# A minibinder for an M15 family metallopeptidase

The target was an M15 family metallopeptidase from a Clostridiaceae bacterium.

Target sequence: MNPDFDYEKVIVYVNIGLDLPFYTNINTITETNRIDVLVNKYNKLPDNFVPQLEQLPDLLCAPGMGNQYLRKEAKEAFEKMHYDAKTLGLNITAYGTYRSIELQHNIWNSKVQSGRTIADVDSLNSRGGHSEHHTGLAVDVIRNNYTVEDSAEFKWYKDNAHHYGFIIRYPNGKENITGYAYEPWHLRYLGPELATEVYNSGLTFEEYYAKMIVK

Starting binder: MTFEEYEDFLLEEFKDVPLDTEEEMEELRKRLRFVYDNRKKLGVDFDIDELSEEKLNEIVRNVYYLVSGRDDP

In silico complex, binder last:
Amino acid sequence: MNPDFDYEKVIVYVNIGLDLPFYTNINTITETNRIDVLVNKYNKLPDNFVPQLEQLPDLLCAPGMGNQYLRKEAKEAFEKMHYDAKTLGLNITAYGTYRSIELQHNIWNSKVQSGRTIADVDSLNSRGGHSEHHTGLAVDVIRNNYTVEDSAEFKWYKDNAHHYGFIIRYPNGKENITGYAYEPWHLRYLGPELATEVYNSGLTFEEYYAKMIVK
Amino acid sequence: MTFEEYEDFLLEEFKDVPLDTEEEMEELRKRLRFVYDNRKKLGVDFDIDELSEEKLNEIVRNVYYLVSGRDDP
Repeated sequence: MNPDFDYEKVIVYVNIGLDLPFYTNINTITETNRIDVLVNKYNKLPDNFVPQLEQLPDLLCAPGMGNQYLRKEAKEAFEKMHYDAKTLGLNITAYGTYRSIELQHNIWNSKVQSGRTIADVDSLNSRGGHSEHHTGLAVDVIRNNYTVEDSAEFKWYKDNAHHYGFIIRYPNGKENITGYAYEPWHLRYLGPELATEVYNSGLTFEEYYAKMIVK
Repeated sequence: MTFEEYEDFLLEEFKDVPLDTEEEMEELRKRLRFVYDNRKKLGVDFDIDELSEEKLNEIVRNVYYLVSGRDDP
């Protein structure tokens, strides 16, 4: 028993599956096209899942990273955020977007084969089917390293992305809940209403999902 | 396509990606050898003359993720 939990926290903890090790009792998602889909170490997409994707304009893509793809609603929201930020002299670009389930499986295997422990790789990478990037609703912005926090772009979007329907999905200090290290670059589209609610709550999407559904 | 041709093409495509250290570059080249040897199985085999620009760019991005030392859930 974690002595830091009160009764309400224990109910939320159990309702999101945190009483069980990650990658156990996995639920295969059936309503795969919902904007509010919960994809994580307990909830996987079916092996054959491919979302409907649209290509981002090249100008919105980070240099050297090739073509980027999002679902239509997330693409339109990212475009609006990008151009609004540009009026402030900020350049928020897509570094990484859609990844197929097969690719993610190969990425994960490659990192373990490089000699890293499974625990280390799991803390920083999804197994195939468990990545938000499969949904077409996730965008890594600017660059995939912690220097993004020093950018004027990060300082703006950490407080403003929710107006455009995006949240910082894997916040600092919530690794035991999300299963992933802090990722200041990883934005998840939820739509403006839900993103704003999650932002204002101070909760992870896991915690918010459990708390609001279980009422 | 020889490994040298494959490597030269992909390193030119990656030139603008911020690859931070010589150690990271050394690891990337080792992983690129592995990816090349398994390119058909990994879905990253290509012929520049036979693929659309869109499909080729998809393969380049996928190779980057396979060889990069950077983590991304």

Every structure and binding outcome here was predicted from a model of the interface, and none was measured.

## The binder's helices and C-terminal tail

Trial 1 changed binder leucine 42 to alanine and tyrosine 64 to glutamate. Leu42, in the second helix, had rested on target Asn106, while Tyr64, in the third, had leaned on target Met65 and hydrogen-bonded to Tyr95. The pair was predicted to be very damaging, and the starting design remained the reference. No reliable pose emerged, so we can only infer that shrinking one packing group and charging another removed too much support.

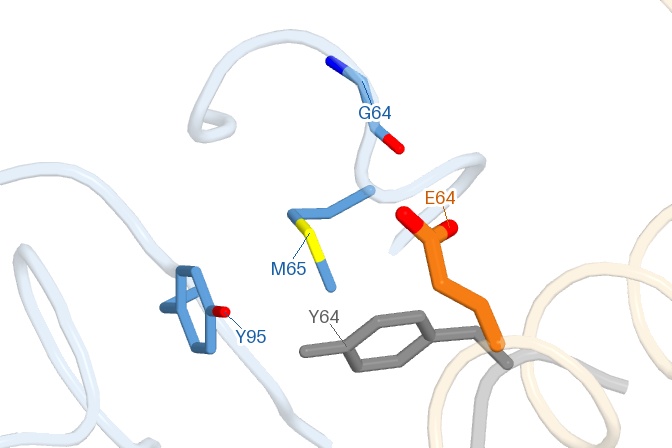
Tyrosine 64 to glutamate near target Gly64, Met65 and Tyr95, with the old side chain gray, the new one orange and target residues blue. The close-ups each come from a single predicted structure, whose polar contacts are dashed; some don't hold up in repeat predictions, and the text doesn't count them.

Trial 2 moved to the binder's tail, changing aspartate 72 to tryptophan and proline 73 to alanine. Asp72 had formed a salt bridge with target Arg99, but close to the negative Asp140 and Glu183. Pro73 had touched target Asn125, Tyr170, Tyr180 and Glu183. Predicted affinity increased, and both swaps entered the reference. Trp72 lay against target Tyr95, Ile107 and Asn144, while Ala73 kept the backbone bonds to Arg99 and Ser131 and added one to Leu124. Broader packing and relief from charge repulsion plausibly outweighed the lost salt bridge.

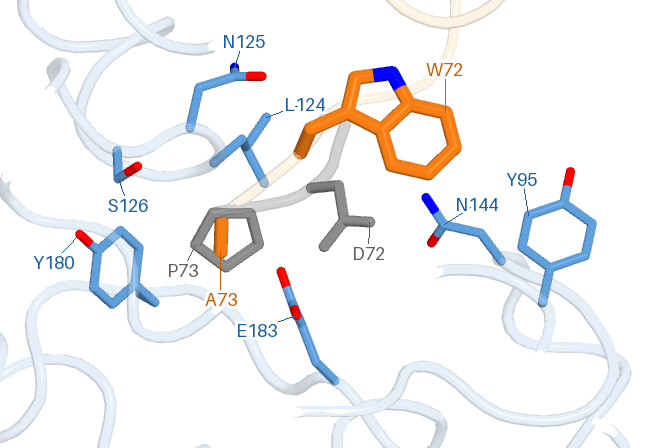
Aspartate 72 to tryptophan and proline 73 to alanine, with target Tyr95, Leu124, Asn144, Tyr180 and Glu183.

Trial 3 changed valine 17 to phenylalanine, in a loop touching target Gly64 and Met65, and tryptophan 72 to aspartate, removing the ring beside Tyr95 and Ile107. This was predicted to be damaging. Phe17 kept the same partners, whereas Asp72 recovered both the salt bridge and its acidic neighbours, making position 72 the likelier cause.

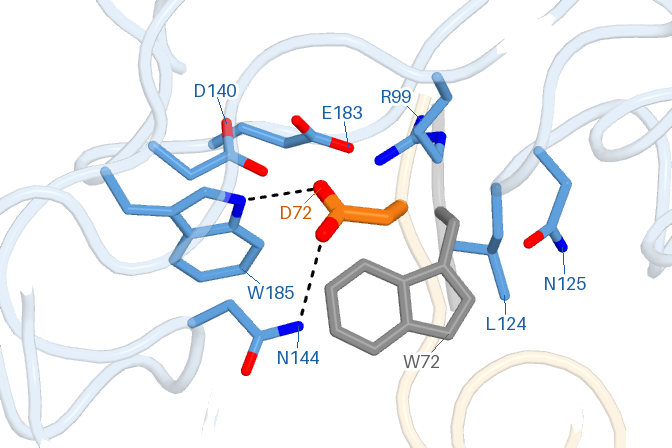
Tryptophan 72 to aspartate, with target Arg99, Asp140, Glu183 and Trp185.

## The first loop and second helix

Trial 4 changed leucine 19 to valine and phenylalanine 34 to tyrosine. The loop leucine had contacted target Arg143, and the helical phenylalanine had met Gln113. The combination was predicted to be advantageous and became the reference. Val19 had no lasting partner, and Tyr34 only grazed target Ser110 and Gln113. However, binder Pro18 now reached target Met65, and binder Asp20 bonded to Asn145, so the benefit may have come indirectly from a resettled loop.

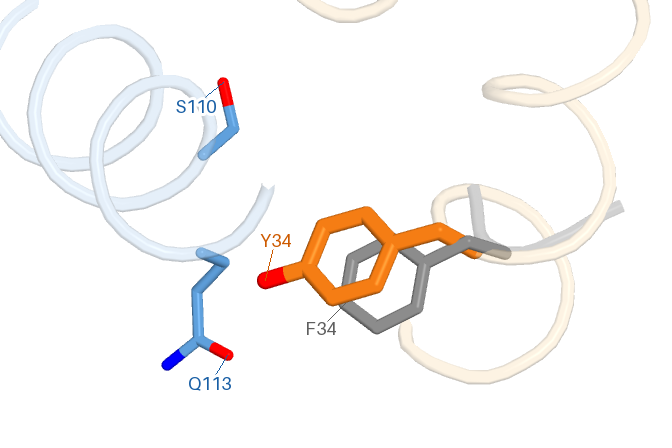
Phenylalanine 34 to tyrosine beside target Ser110 and Gln113.

## The tail and its flanking helices

Trial 5 changed arginine 70 to leucine and tryptophan 72 to histidine. Arg70, in the tail, had hydrogen-bonded to target Tyr95 and touched Asn144; Trp72 had spanned Tyr95, Arg99, Ile107 and Asn144. Predicted affinity decreased sharply. Both positions kept their backbone bonds, but Leu70 lost the Tyr95 bond and His72 packed only against Ile107. The smaller ring and missing positive charge could each have mattered.

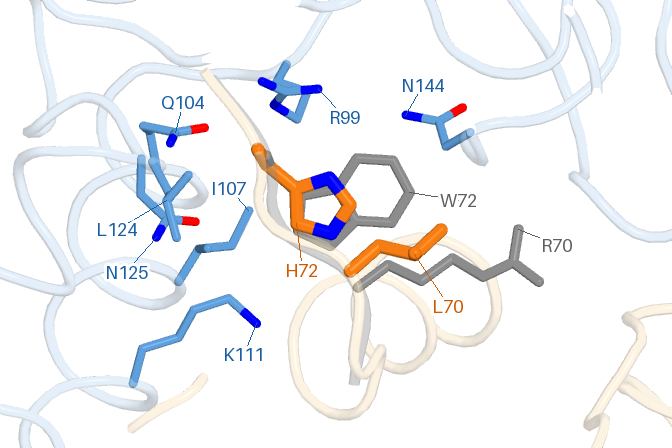
Tryptophan 72 to histidine and arginine 70 to leucine, with target Arg99, Ile107, Lys111 and Asn144.

In trial 6, the swaps were leucine 42 to methionine, beside target Asn106, and alanine 73 to glutamine, where the methyl group had met Tyr180. They were predicted to be highly damaging. Met42 made only glancing contact. Gln73 found hydrogen bonds to target Ser126 and Ser131, but the tail lost its backbone pairing with Leu124 and Ser126. A longer terminal side chain may have displaced the main chain.

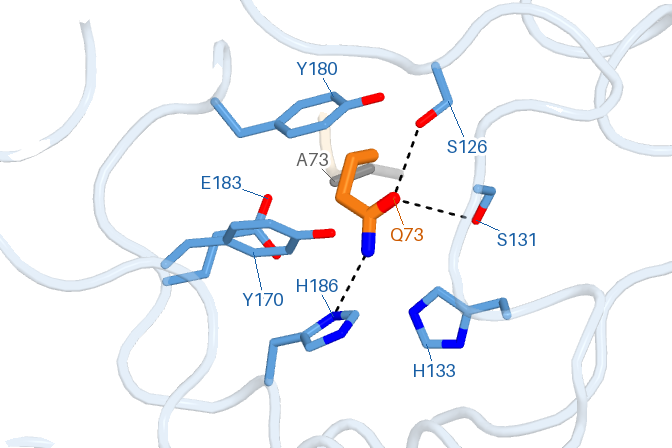
Alanine 73 to glutamine among target Ser126, Ser131, Tyr170 and Tyr180.

Trial 7 changed leucine 42 to isoleucine, again at target Asn106, and arginine 70 to proline, near Tyr95 and Asn144. Predicted affinity decreased. Ile42 still reached Asn106, while Pro70 kept the Asn144 contact without bonding to Tyr95. Lost charge or a stiffer tail might have been responsible.

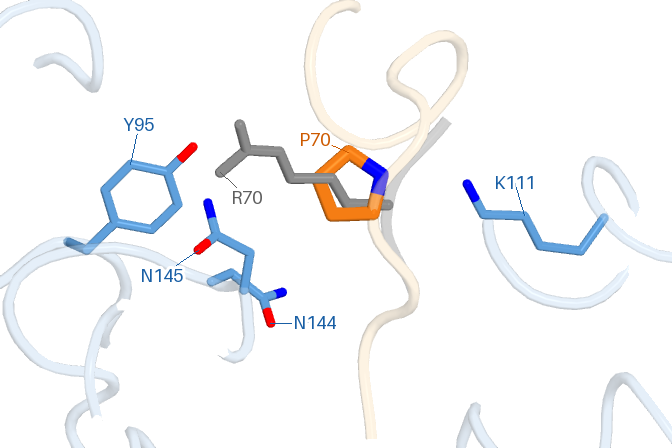
Arginine 70 to proline near target Tyr95, Lys111, Asn144 and Asn145.

Trial 8 changed tryptophan 72 to aspartate and alanine 73 to proline, replacing the ring against target Tyr95 and Ile107 and the methyl against Tyr180. The predicted loss of affinity was large. Asp72 again sat near target Asp140 and Glu183, and Pro73, lacking an amide hydrogen, could not pair with Leu124. This reversal of trial 2 supported the tryptophan and alanine as a pair.

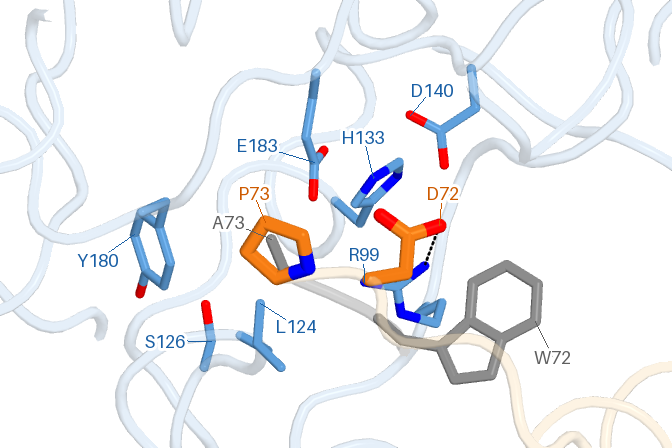
Tryptophan 72 to aspartate and alanine 73 to proline, with target Arg99, Leu124, Asp140, Tyr180 and Glu183.

Trial 9 took leucine 42 to valine and alanine 73 to phenylalanine, at the contacts with target Asn106 and Tyr180 respectively. The result was predicted to be severely damaging. The model could not place the binder convincingly, leaving a crowded terminus and weakened helix packing as untested explanations.

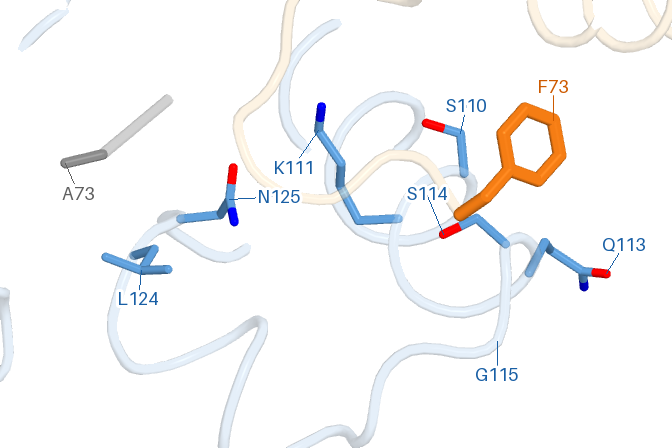
Alanine 73 to phenylalanine, laid onto the earlier design's pose, with target Ser110, Lys111, Leu124 and Asn125.

## Around target Met65

Trial 10 changed aspartate 16 to threonine and tyrosine 64 to isoleucine. Asp16 had brushed target Pro63 and Gly64; Tyr64 had engaged Met65 and Tyr95. Predicted affinity decreased. Thr16 gained a bond to the Gly64 backbone, and Ile64 still touched Met65 but could not bond to Tyr95. Binder Pro18 and Asp20 also lost their partners, so either swap might have unsettled this patch.

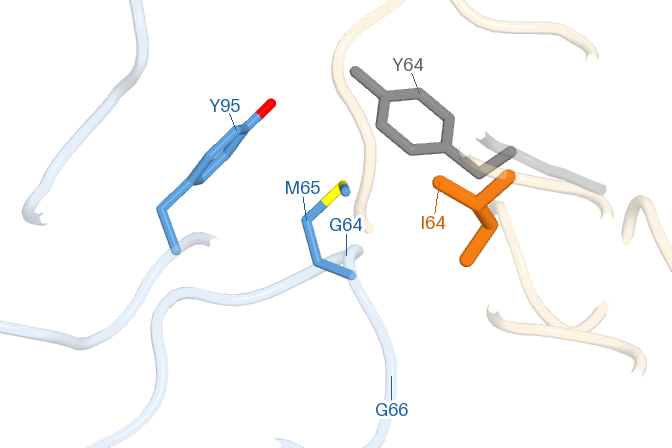
Tyrosine 64 to isoleucine beside target Gly64, Met65, Gly66 and Tyr95.

## The binder's last residues

Trial 11 changed tryptophan 72 to methionine and alanine 73 to serine, at the ring's seat by target Tyr95 and Ile107 and the terminal contact with Tyr180. This was predicted to be damaging. Met72 held target Arg99 and Ile107 but missed Tyr95 and Asn144. Ser73 bonded to target Glu183 and His186 while losing the Leu124 pairing. The added polar contacts apparently did not repay those losses.

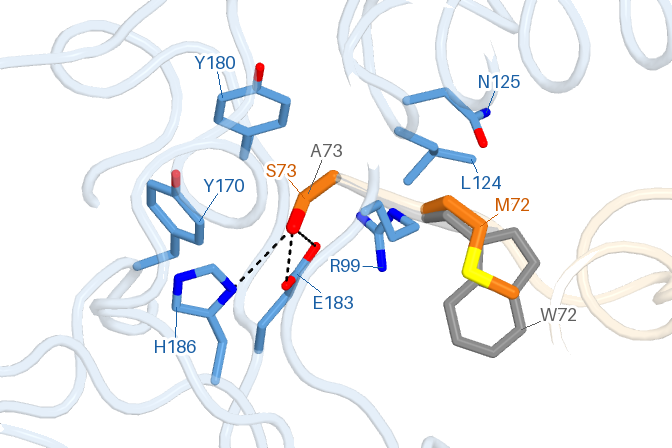
Alanine 73 to serine and tryptophan 72 to methionine, with target Arg99, Leu124, Glu183 and His186.

Trial 12 combined arginine 70 to leucine, by target Tyr95 and Asn144, with alanine 73 to glutamate, by Tyr180. Predicted affinity decreased steeply. Leu70 retained only its backbone bond to target Lys111. Glu73 made hydrogen bonds to Ser131 and Tyr170, but lost the Leu124 pairing and brought negative charge close to Glu183, a probable source of repulsion.

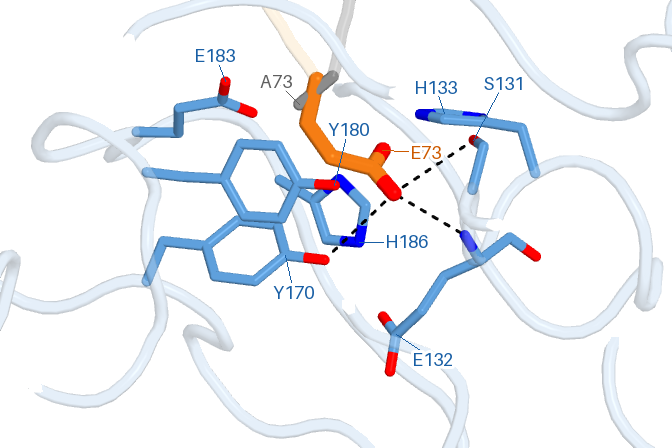
Alanine 73 to glutamate among target Ser131, Glu132, Tyr170 and Glu183.

## The second and third helices

Trial 13 changed lysine 41 to arginine and tyrosine 65 to tryptophan. Lys41 had no regular partner, whereas Tyr65 had nestled against target Arg99, Leu103 and Ile107. The swaps were predicted to be strongly damaging. Arg41 merely skimmed target Asn106. Trp65 kept its predecessor's contacts and added Gly96, but binder Trp72 lost Arg99, suggesting that the two large rings competed for room.

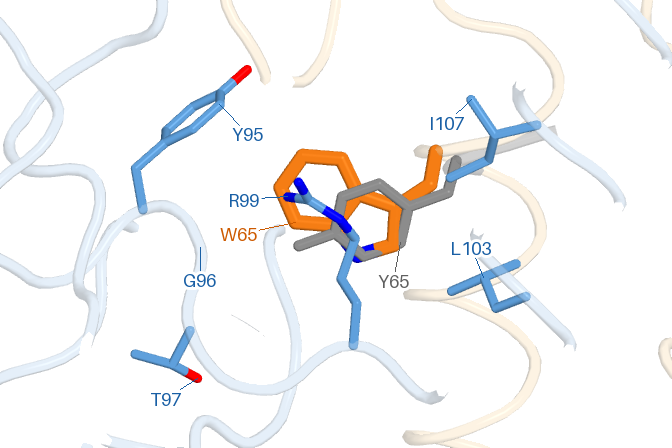
Tyrosine 65 to tryptophan, with target Gly96, Arg99, Leu103 and Ile107.

Trial 14 changed arginine 61 to proline and arginine 70 to lysine. Arg61, in the third helix, had bonded to the backbone of target Tyr98; Arg70 had engaged Tyr95, Lys111 and Asn144. Predicted affinity increased, and this became the reference. Pro61 lightly touched target Met65 and Gly66, and Lys70 kept Lys111 and Asn144 but not Tyr95, so that bond was evidently dispensable. Binder Tyr65 gained target Met65, and binder Leu66 gained a backbone bond to Ser110. The helix may have seated better, though neither swap could be credited alone.

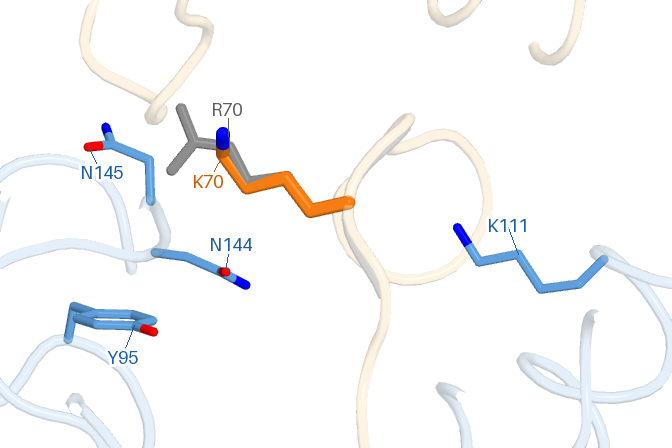
Arginine 70 to lysine near target Tyr95, Lys111, Asn144 and Asn145.

## The tail near target Arg116

Trial 15 changed tyrosine 64 to phenylalanine and aspartate 71 to alanine. Tyr64 now touched only target Met65, while Asp71 had a salt bridge to Arg116 and a hydrogen bond to Asn125. Predicted affinity decreased substantially. Phe64 preserved its packing, but Ala71 lost both polar interactions, making the missing carboxylate the stronger suspect.

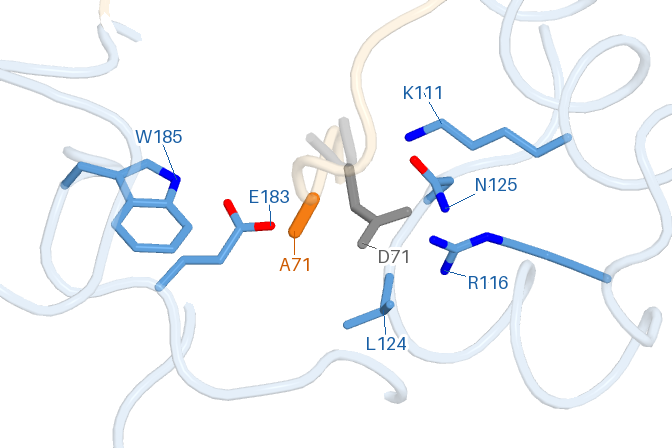
Aspartate 71 to alanine, with target Lys111, Arg116, Leu124 and Asn125.

Trial 16 changed lysine 70 to aspartate, beside target Asn144, and aspartate 71 to leucine, at the link to Arg116 and Asn125. This was predicted to be very damaging. Asp70 bonded to target Tyr95, and Leu71 lay against Leu124 and Trp185. Neither apparently replaced the salt bridge, and reversing the charge at 70 may have added to the cost.

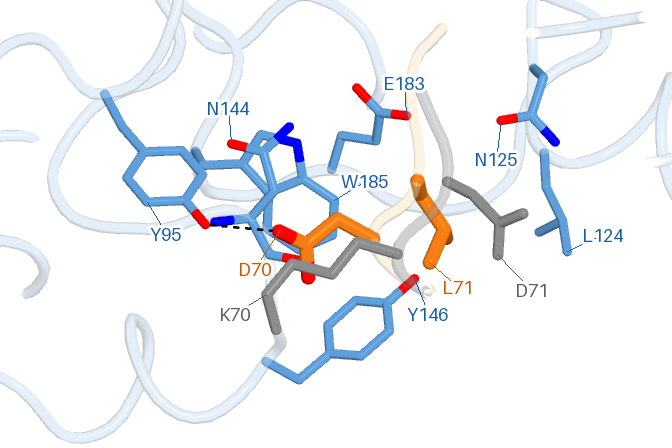
Aspartate 71 to leucine and lysine 70 to aspartate, with target Tyr95, Leu124, Asn125 and Trp185.

## The complete interface

The best design came from trial 14 and carried the swaps of trials 2, 4 and 14. Its interface was modelled confidently, with predicted affinity far above the start.

Final binder: MTFEEYEDFLLEEFKDVPVDTEEEMEELRKRLRYVYDNRKKLGVDFDIDELSEEKLNEIVPNVYYLVSGKDWA

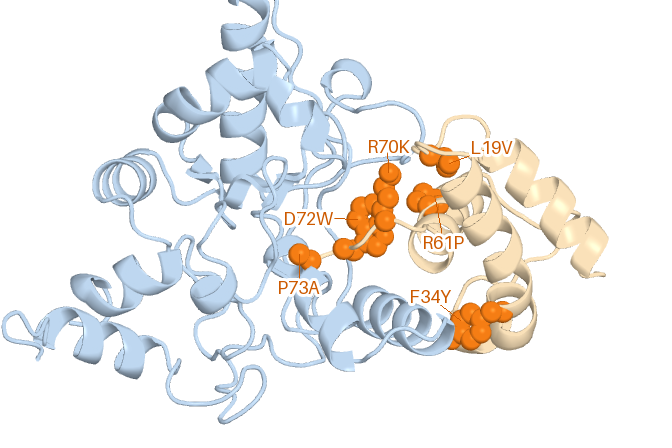
The final complex, with the target pale blue, the binder pale orange and side chains that differ from the start as orange spheres.

Every trial made two swaps, so the preferences at single positions remain inferences. The predictions favor a binder anchored by its tail: a positive residue at 70, aspartate at 71 for target Arg116 and Asn125, tryptophan at 72 across Tyr95 and Ile107, and alanine at 73, whose backbone can pair with Leu124. In the helices, they favor leucine at 42 against target Asn106, tyrosine at 64 against Met65, and tyrosine at 65 with the untested Leu66 over Leu103 and Ile107. Val19, Tyr34 and Pro61 accompanied predicted gains, perhaps by adjusting their neighbours.

The predictions argue against acids at 72 or 73 near target Glu183, a smaller side chain at 72, a larger one at 65 or 73, and loss of the carboxylate at 71. Extra hydrogen bonds did not make up for disturbing the tail's fit.